Editing a nanobody against an Aliamphritea CV_2116 domain-containing protein

The target, a CV_2116 domain-containing protein from Aliamphritea: MIKAQHKGFLIFAAPEELADGGKWSVRVLIQRNLNTASVSKQKYFRSKNTCDSREEAEAHSIFYALRVIDGKIPGQNTNSLFSVI

The starting nanobody binder, numbered sequentially rather than by an antibody scheme: EVQLQASGGGFVQPGGSLRLSCAASGYTISTYAIGWFRQAPGKEREFVSAIDNDGGDTTYYADSVKGRFTISRDNSKNTVYLQMNSLRAEDTATYYCAPFRPDYQGSPSTSKVYWGQGTQVTVSS

In silico complex, binder last:
Amino acid sequence: MIKAQHKGFLIFAAPEELADGGKWSVRVLIQRNLNTASVSKQKYFRSKNTCDSREEAEAHSIFYALRVIDGKIPGQNTNSLFSVI
Amino acid sequence: EVQLQASGGGFVQPGGSLRLSCAASGYTISTYAIGWFRQAPGKEREFVSAIDNDGGDTTYYADSVKGRFTISRDNSKNTVYLQMNSLRAEDTATYYCAPFRPDYQGSPSTSKVYWGQGTQVTVSS
Repeated sequence: MIKAQHKGFLIFAAPEELADGGKWSVRVLIQRNLNTASVSKQKYFRSKNTCDSREEAEAHSIFYALRVIDGKIPGQNTNSLFSVI
Repeated sequence: EVQLQASGGGFVQPGGSLRLSCAASGYTISTYAIGWFRQAPGKEREFVSAIDNDGGDTTYYADSVKGRFTISRDNSKNTVYLQMNSLRAEDTATYYCAPFRPDYQGSPSTSKVYWGQGTQVTVSS
């Protein structure tokens, strides 16, 4: 499982094999790092892209997360990771 | 089939510098974002740096390397570079580069990533 850190977020590539076989989702878990013993807030994000291999999907998932965190993906953002409710 | 070849690793003392190269064959590197990843023995592969193909060559860095590593693209040589300065023992790993297409470039696309053998970076006194 490929991981990254960016602007205080932890990023975990989490691709899934699709039902049509041989294709993999671009899916990533983004977790807010609070530097506490408390459970951090987290959310899965998924792009429209698919890949022919798990390794390729892992790399794409990391890049997708970087763009989500930097506000480059319309309709997706990390705001809910800062919510108390 | 798209292939990227990482090179430029070596043995260096702490505080030293190395420049890695990621050369492409089978496609024009300027049409893809390129990422660097690394893996030390017994550890998971982790993200190091990436350069986008969004016209501004937006760069990304893992927090652990920010300020020490610089990624750049030279389209005339069909190559992406990773300049690594102020190297530490913790940077010891095999380094790999990989391509991807950004989501906003149109319809979903597929490409096969070949990680290759990577290039070994060893930082030790």

Every structure and every effect on binding described here comes from computation, not from experiment.

Q: In round 1, what does p.Ala50Glu + p.Tyr104Arg do to the starting binder?

A: The pair is expected to hurt, so the start remains the reference, meaning the best design so far. In CDR2, Ala50 rests against target Phe63, and glutamate also reaches target Leu66, placing a probably unwelcome charge on a nonpolar patch. In CDR3, Arg104 loses the tyrosine's faint contacts with target Arg67, Lys72 and Pro74.

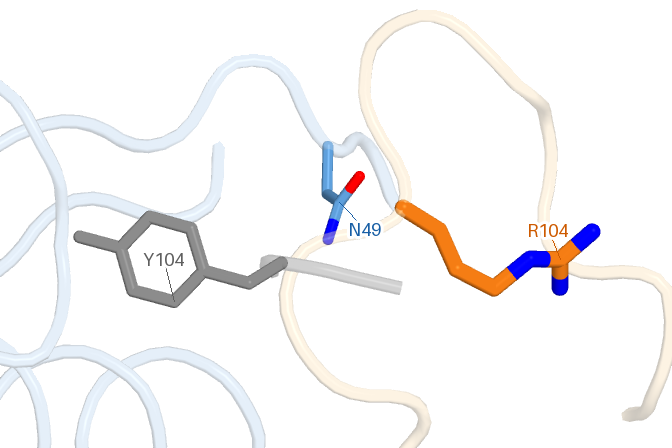
The edit p.Tyr104Arg near target Asn49, with the old binder overlaid on the new pose, the old side chain gray, the new one orange and the target blue. The close-ups each come from a single predicted structure, whose polar contacts are dashed; the description keeps to bonds found in a majority of the models.

Q: How does p.Ala50Glu + p.Asp54Trp + p.Lys112Arg fare in round 2?

A: It is expected to hurt badly. Tryptophan cannot make the salt bridge that CDR2's Asp54 forms with target Lys72, and glutamate again replaces the alanine beside target Phe63. CDR3's Lys112 has a backbone hydrogen bond to target Glu56 in the reference. The edited binder cannot be placed reliably, so its contacts are unknown.

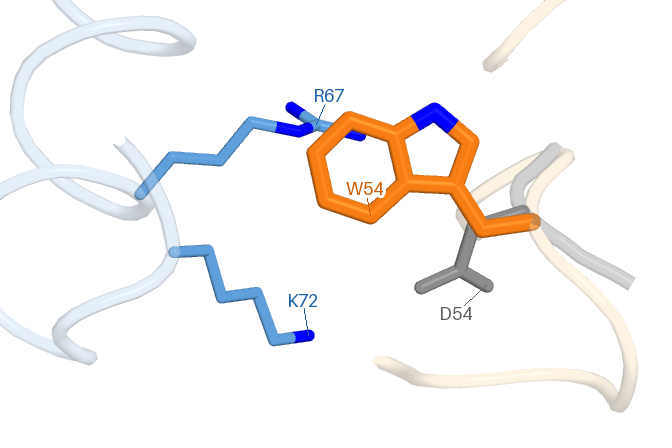
The edit p.Asp54Trp with target Arg67 and Lys72.

Q: What comes of p.Asp54Tyr + p.Pro102His + p.Lys112Gln in round 3?

A: These edits are expected to hurt. Tyr54 lies against target Lys72 without the aspartate's salt bridge. In CDR3, His102 turns a marginal contact with target Arg67 into a hydrogen bond, and Gln112 keeps the backbone bond to target Glu56. The lost charge pair may outweigh the gain.

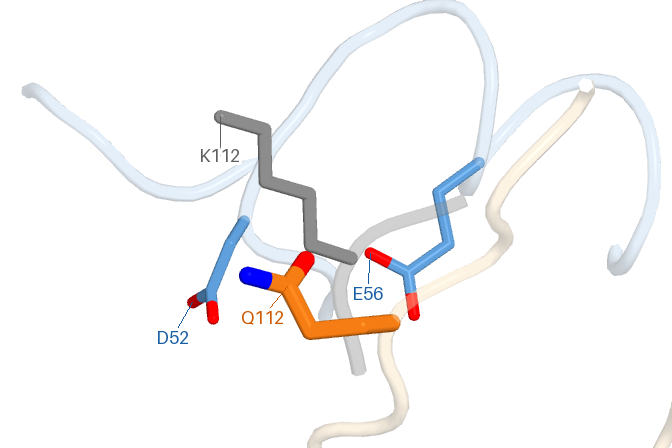
The edit p.Lys112Gln with target Asp52 and Glu56.

Q: Round 4 brings p.Phe100Leu + p.Tyr104Gly + p.Ser111Ala, all in CDR3. What happens?

A: The set is expected to help and becomes the reference. Where Phe100 meets target His60 and Phe63, Leu100 meets Ala59 and Phe63 on the same target helix. Gly104 only grazes the target, and Ala111 gives up a hydrogen bond to target Glu56. Elsewhere, binder Arg101 and Asp63 gain backbone hydrogen bonds to target His60 and Gln5, respectively. Smaller side chains may let the binder settle better, though no edit is tested alone.

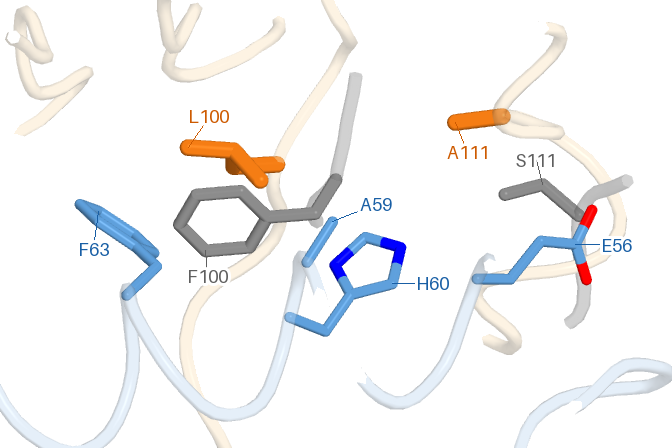
The edits p.Phe100Leu + p.Ser111Ala with target Glu56, Ala59, His60 and Phe63.

Q: What about p.Asp103Thr + p.Gly104Thr + p.Gln105Leu in round 5?

A: Little change is expected, and the reference stays. Binder Asp103 hydrogen-bonds to target Ser47 and touches target Tyr64, whereas none of the three new residues holds a lasting contact. This stretch of CDR3 seems to contribute little.

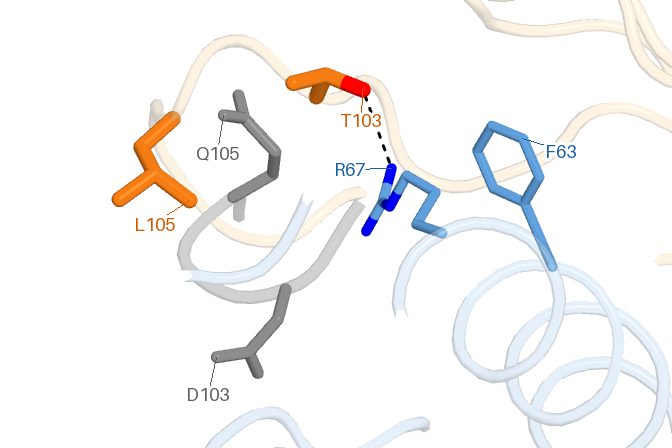
An overlay of p.Asp103Thr + p.Gln105Leu with target Phe63 and Arg67.

Q: Where does p.Ala33Phe + p.Leu100Asn + p.Lys112Arg lead in round 6?

A: The combination is expected to hurt. In CDR1, Phe33 extends alanine's contact with target Phe63 to target Leu66 and Arg67, while Arg112 preserves a salt bridge to target Asp52. Asn100 hydrogen-bonds to target His60 but leaves target Ala59. A polar amide may suit this largely nonpolar spot poorly, or the added ring may crowd its neighbours.

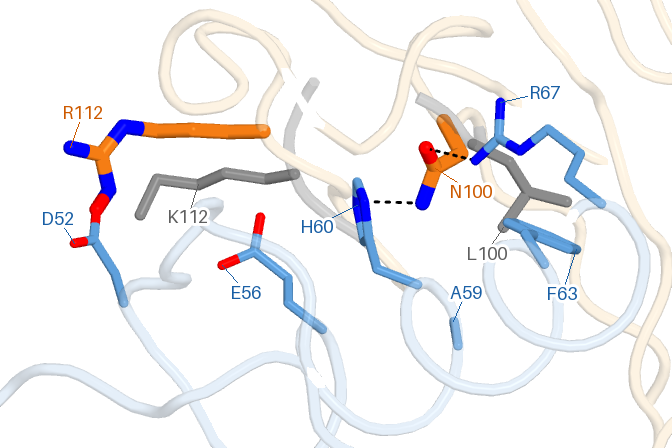
The edits p.Leu100Asn + p.Lys112Arg with target residues including Asp52, Ala59, His60 and Phe63.

Q: In round 7, what is the effect of p.Leu100Phe + p.Gly106Tyr?

A: It is expected to hurt. Phe100 keeps leucine's partners and adds target His60, while Tyr106 in CDR3 finds no stable partner. However, framework residues Phe47 and Asp63 lose their backbone bonds to target Lys3 and Gln5. The added bulk may tilt the binder away from that target strand.

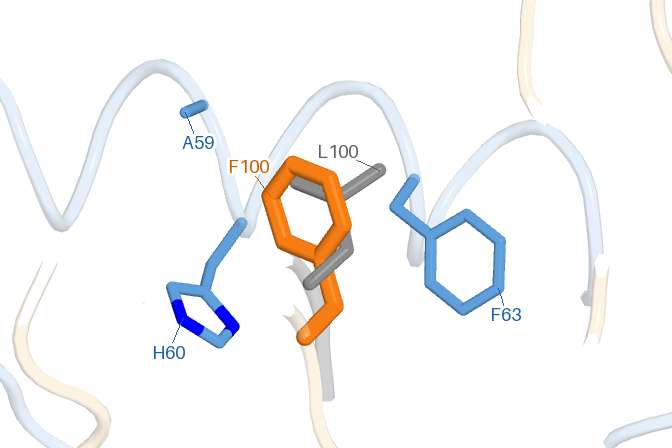
The edit p.Leu100Phe with target Ala59, His60 and Phe63.

Q: How does round 8 go, with p.Ala33Phe + p.Asp103Phe + p.Lys112Gly?

A: Together they are expected to hurt. Phe33 adds contact with target Arg67, and Phe103 exchanges the hydrogen bond to target Ser47 for a broad contact with target Val26, Asn49, Tyr64 and Ile73. Gly112 forfeits the salt bridge to target Asp52, and binder Asp63 again loses its backbone bond to target Gln5. Extra aromatic packing apparently does not compensate.

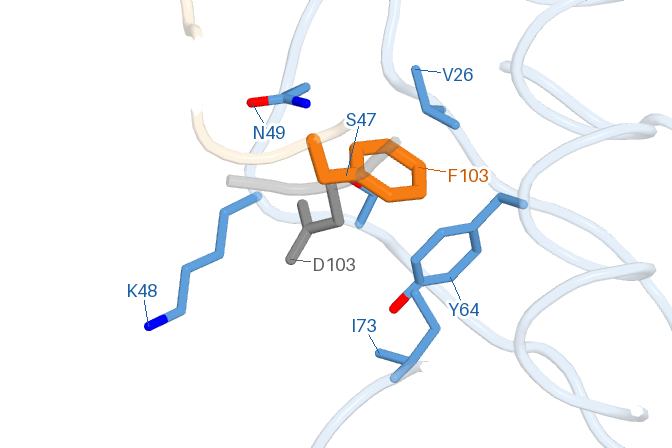
The edit p.Asp103Phe with target residues including Val26, Asn49, Tyr64 and Ile73.

Q: What follows from p.Leu100Ile + p.Gln105Ala + p.Ser109Thr in round 9?

A: This CDR3 trio is expected to hurt. Ile100 stays on target Phe63 but trades target Ala59 for His60. The other edits remove only glancing contacts with target Asn49 and Asp52. Such small differences do not clearly explain the result.

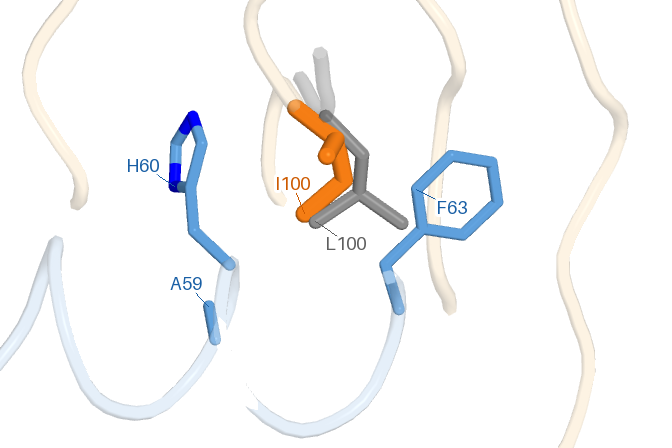
The edit p.Leu100Ile with target Ala59, His60 and Phe63.

Q: And p.Ala33Thr + p.Leu100Met + p.Gln105Tyr in round 10?

A: These are expected to hurt a great deal. Thr33 and Met100 still touch target Phe63, but position 100 loses target Ala59, and Tyr105 merely brushes target Pro74. The binder shifts, breaking its Phe47 backbone bond to target Lys3 and bringing its Glu44 near target Glu58, where the like charges probably repel.

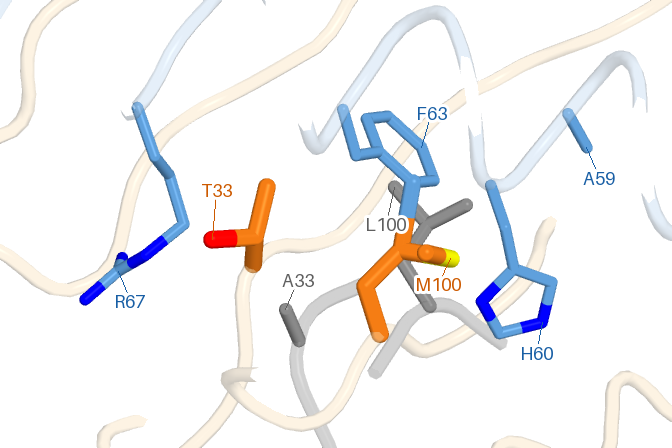
The edits p.Leu100Met + p.Ala33Thr with target Ala59, His60, Phe63 and Arg67.

Q: Round 11 brings p.Ala33Val + p.Leu100Ile + p.Arg101Lys. How does it compare?

A: It is expected to help, and all three edits enter the reference. Val33 keeps the contact with target Phe63, Ile100 spans target Ala59, His60 and Phe63, and Lys101 retains the backbone bond to target His60. Binder Glu46 gains target Lys3, although binder Lys112 loses its salt bridge. Since Ile100 also appears in round 9, its value may depend on its company, perhaps a valine sharing the same target ring.

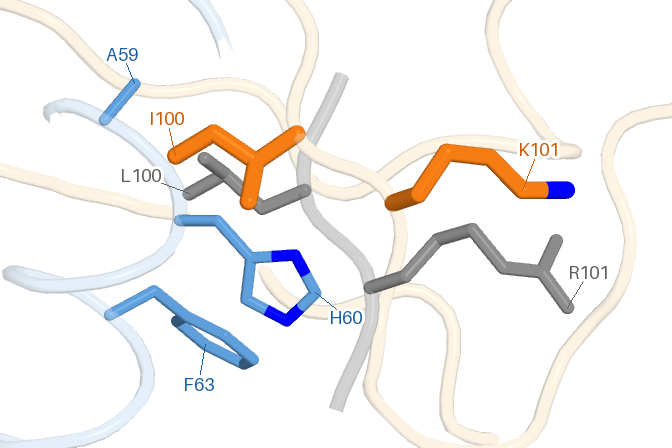
The edits p.Leu100Ile + p.Arg101Lys with target Ala59, His60 and Phe63.

Q: What does p.Ile34Val + p.Val113Ser do in round 12?

A: The pair is expected to help and is carried forward. Position 34 in CDR1 has no regular target contact before or after. In CDR3, Ser113 gives up valine's packing against target Glu55 and Glu56, and binder Tyr114 now covers both, along with target Ala59. The benefit may be indirect, with the loop rearranging to present the tyrosine.

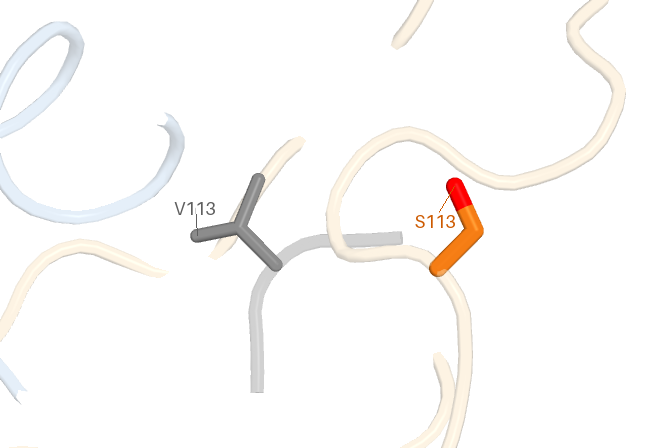
An overlay of p.Val113Ser, with no target residue near enough to draw.

Q: In round 13, what comes of p.Ile100Phe + p.Gly104Ser + p.Ser107Asn?

A: The edits are expected to hurt severely. Phe100 touches the same target residues as isoleucine, but binder Asp52 and Tyr60 come off target Phe63, which suggests crowding. Asn107 also loses the hydrogen bond from CDR3's Ser107 to target Glu56, and Ser104 loses a slight touch on target Asn49.

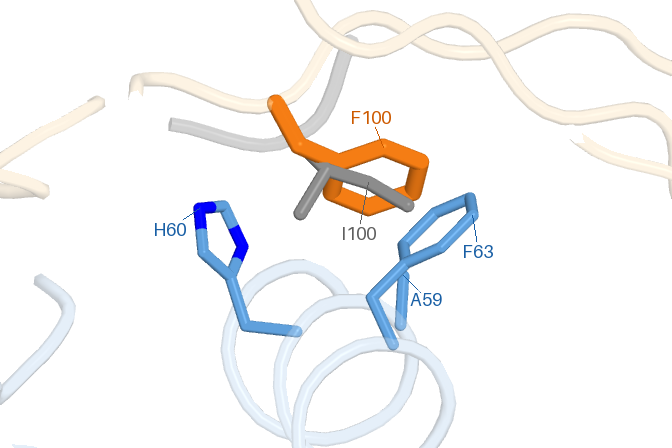
The edit p.Ile100Phe with target Ala59, His60 and Phe63.

Q: How does p.Asp103Leu + p.Ser107His fare in round 14?

A: It is expected to be about neutral and is not kept. In the current reference, Asp103 forms a salt bridge with target Arg67 and Ser107 bonds to target Glu56. Both links vanish, so they look dispensable, and losing the serine's bond is unlikely to explain round 13 alone.

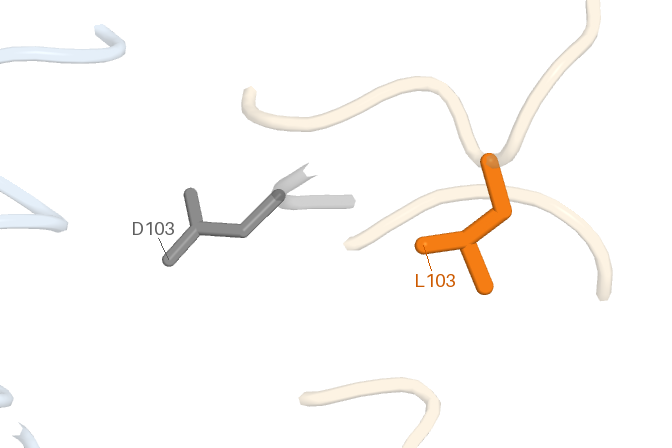
An overlay of p.Asp103Leu, with no target residue within drawing range.

Q: What happens with p.Val33Thr + p.Lys101Tyr + p.Tyr114Gly in round 15?

A: This set is expected to hurt greatly. Gly114 loses nearly all the tyrosine's contact with target Glu55, Glu56 and Ala59, and Thr33 puts a more polar side chain against target Phe63. Either could be costly. Tyr101 swaps a hydrogen bond to the backbone of target Thr50 for bonds to target Glu56 and His60, without rescuing the design.

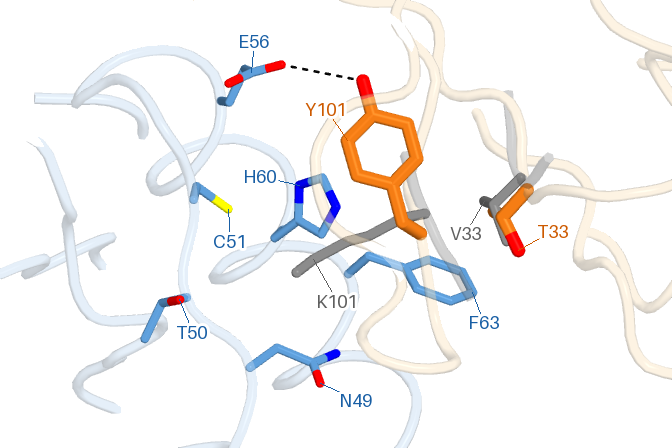
The edits p.Lys101Tyr + p.Val33Thr with target residues including Thr50, Glu56, His60 and Phe63.

Q: Round 16 brings p.Asp52Leu + p.Thr58Ser + p.Asp103Tyr. What is the result?

A: No real difference is expected, so the reference stands. In CDR2, Leu52 sits against target Phe63 as aspartate does, and Ser58 drops a faint contact with target Lys72. Tyr103 replaces the salt bridge to target Arg67 with packing against target Tyr64 and Ile73, possibly an even trade.

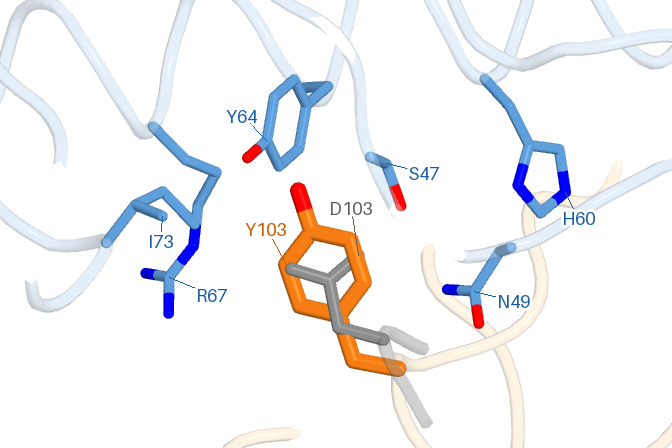
The edit p.Asp103Tyr with target residues including Tyr64, Arg67 and Ile73.

Q: What about p.Val33Gly + p.Pro108Thr + p.Tyr114Arg in round 17?

A: They are expected to hurt substantially. Gly33 lets go of target Phe63, and Arg114 keeps none of the tyrosine's contacts, despite the acidic target Glu55 and Glu56. Position 108 in CDR3 goes from skimming target Glu56 to skimming target Lys48 and Asn49. The binder changes position, plausibly because two supports on the helix are gone.

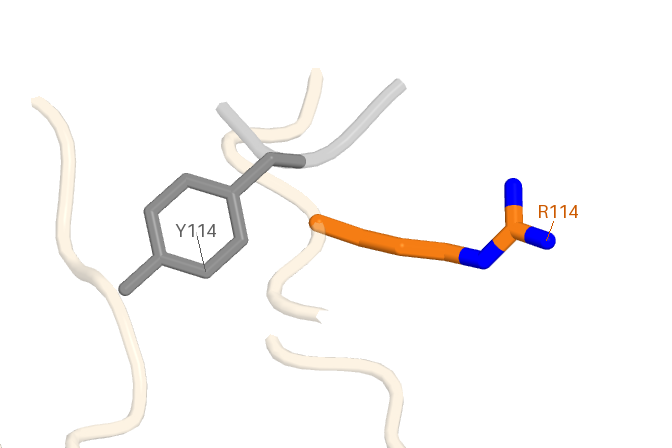
An overlay of p.Tyr114Arg, with no target residue close enough to show.

Q: In round 18, how does p.Ile100Met + p.Lys101Arg + p.Gln105Trp compare?

A: Binding is expected to stay much the same, and the reference is retained. Met100 covers target Ala59, His60 and Phe63 just as isoleucine does, so methionine seems tolerable here despite round 10. Arg101 bonds through its backbone to target His60 in place of lysine's link to target Thr50, and Trp105 hardly reaches target Asn49.

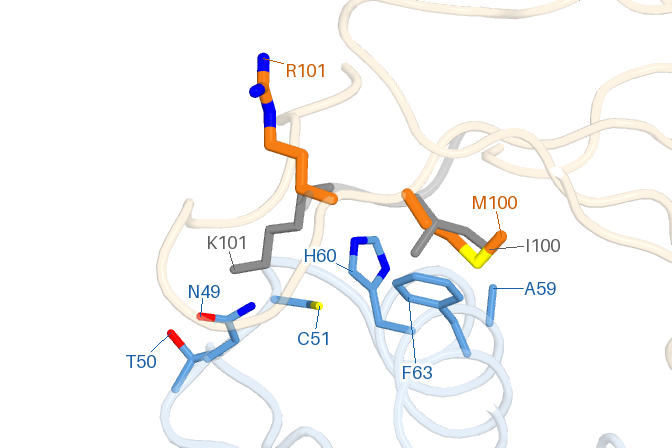
The edits p.Ile100Met + p.Lys101Arg with target residues including Thr50, Ala59, His60 and Phe63.

Q: What does p.Lys101Gln + p.Asp103Met do in round 19?

A: The expected effect is negligible, and neither edit is kept. Gln101 loses the bond to target Thr50 but makes a backbone bond to target His60, while Met103 gives up the salt bridge to target Arg67. Removing both charges together appears to cost little.

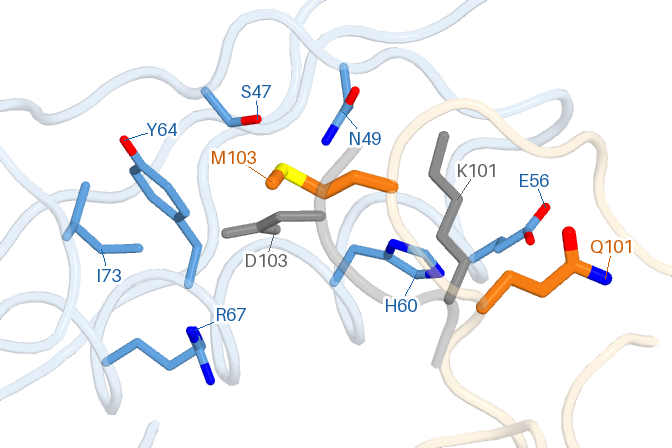
The edits p.Lys101Gln + p.Asp103Met with target residues including Asn49, His60 and Arg67.

The best design overall is the reference from round 12, which is predicted to bind far better than the start and has a confidently modelled interface. It carries p.Ala33Val + p.Ile34Val + p.Phe100Ile + p.Arg101Lys + p.Tyr104Gly + p.Ser111Ala + p.Val113Ser.

Its sequence: EVQLQASGGGFVQPGGSLRLSCAASGYTISTYVVGWFRQAPGKEREFVSAIDNDGGDTTYYADSVKGRFTISRDNSKNTVYLQMNSLRAEDTATYYCAPIKPDGQGSPSTAKSYWGQGTQVTVSS

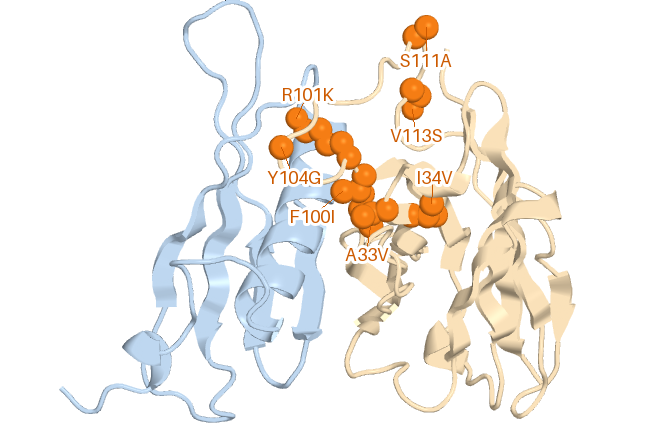
The whole final complex, with the target pale blue, the binder pale orange and the side chains that differ from the start as orange spheres.

Against this target, the predictions favor well-fitted nonpolar packing along the helix from Glu55 to Asp70, especially around target Phe63. That means a compact nonpolar residue such as valine at binder position 33, an aliphatic one at 100 whose best identity depends on its neighbours, and tyrosine at 114, accompanied by Ser113 and Val34. Binder framework residues Phe37, Phe47, Tyr60 and Trp115 extend the packing, while binder Arg45, Phe47, Tyr61 and Asp63 make backbone hydrogen bonds along the target strand from Lys3 to His6.

The predictions disfavor designs with phenylalanine or asparagine at binder position 100, phenylalanine, threonine or glycine at 33, glutamate at 50, or glycine or arginine at 114, although each is seen only alongside other edits. Binder position 103 accepts varied side chains, and extra contacts there bring no expected gain. Keeping both the target's helix and its strand engaged appears to matter more than adding bulk.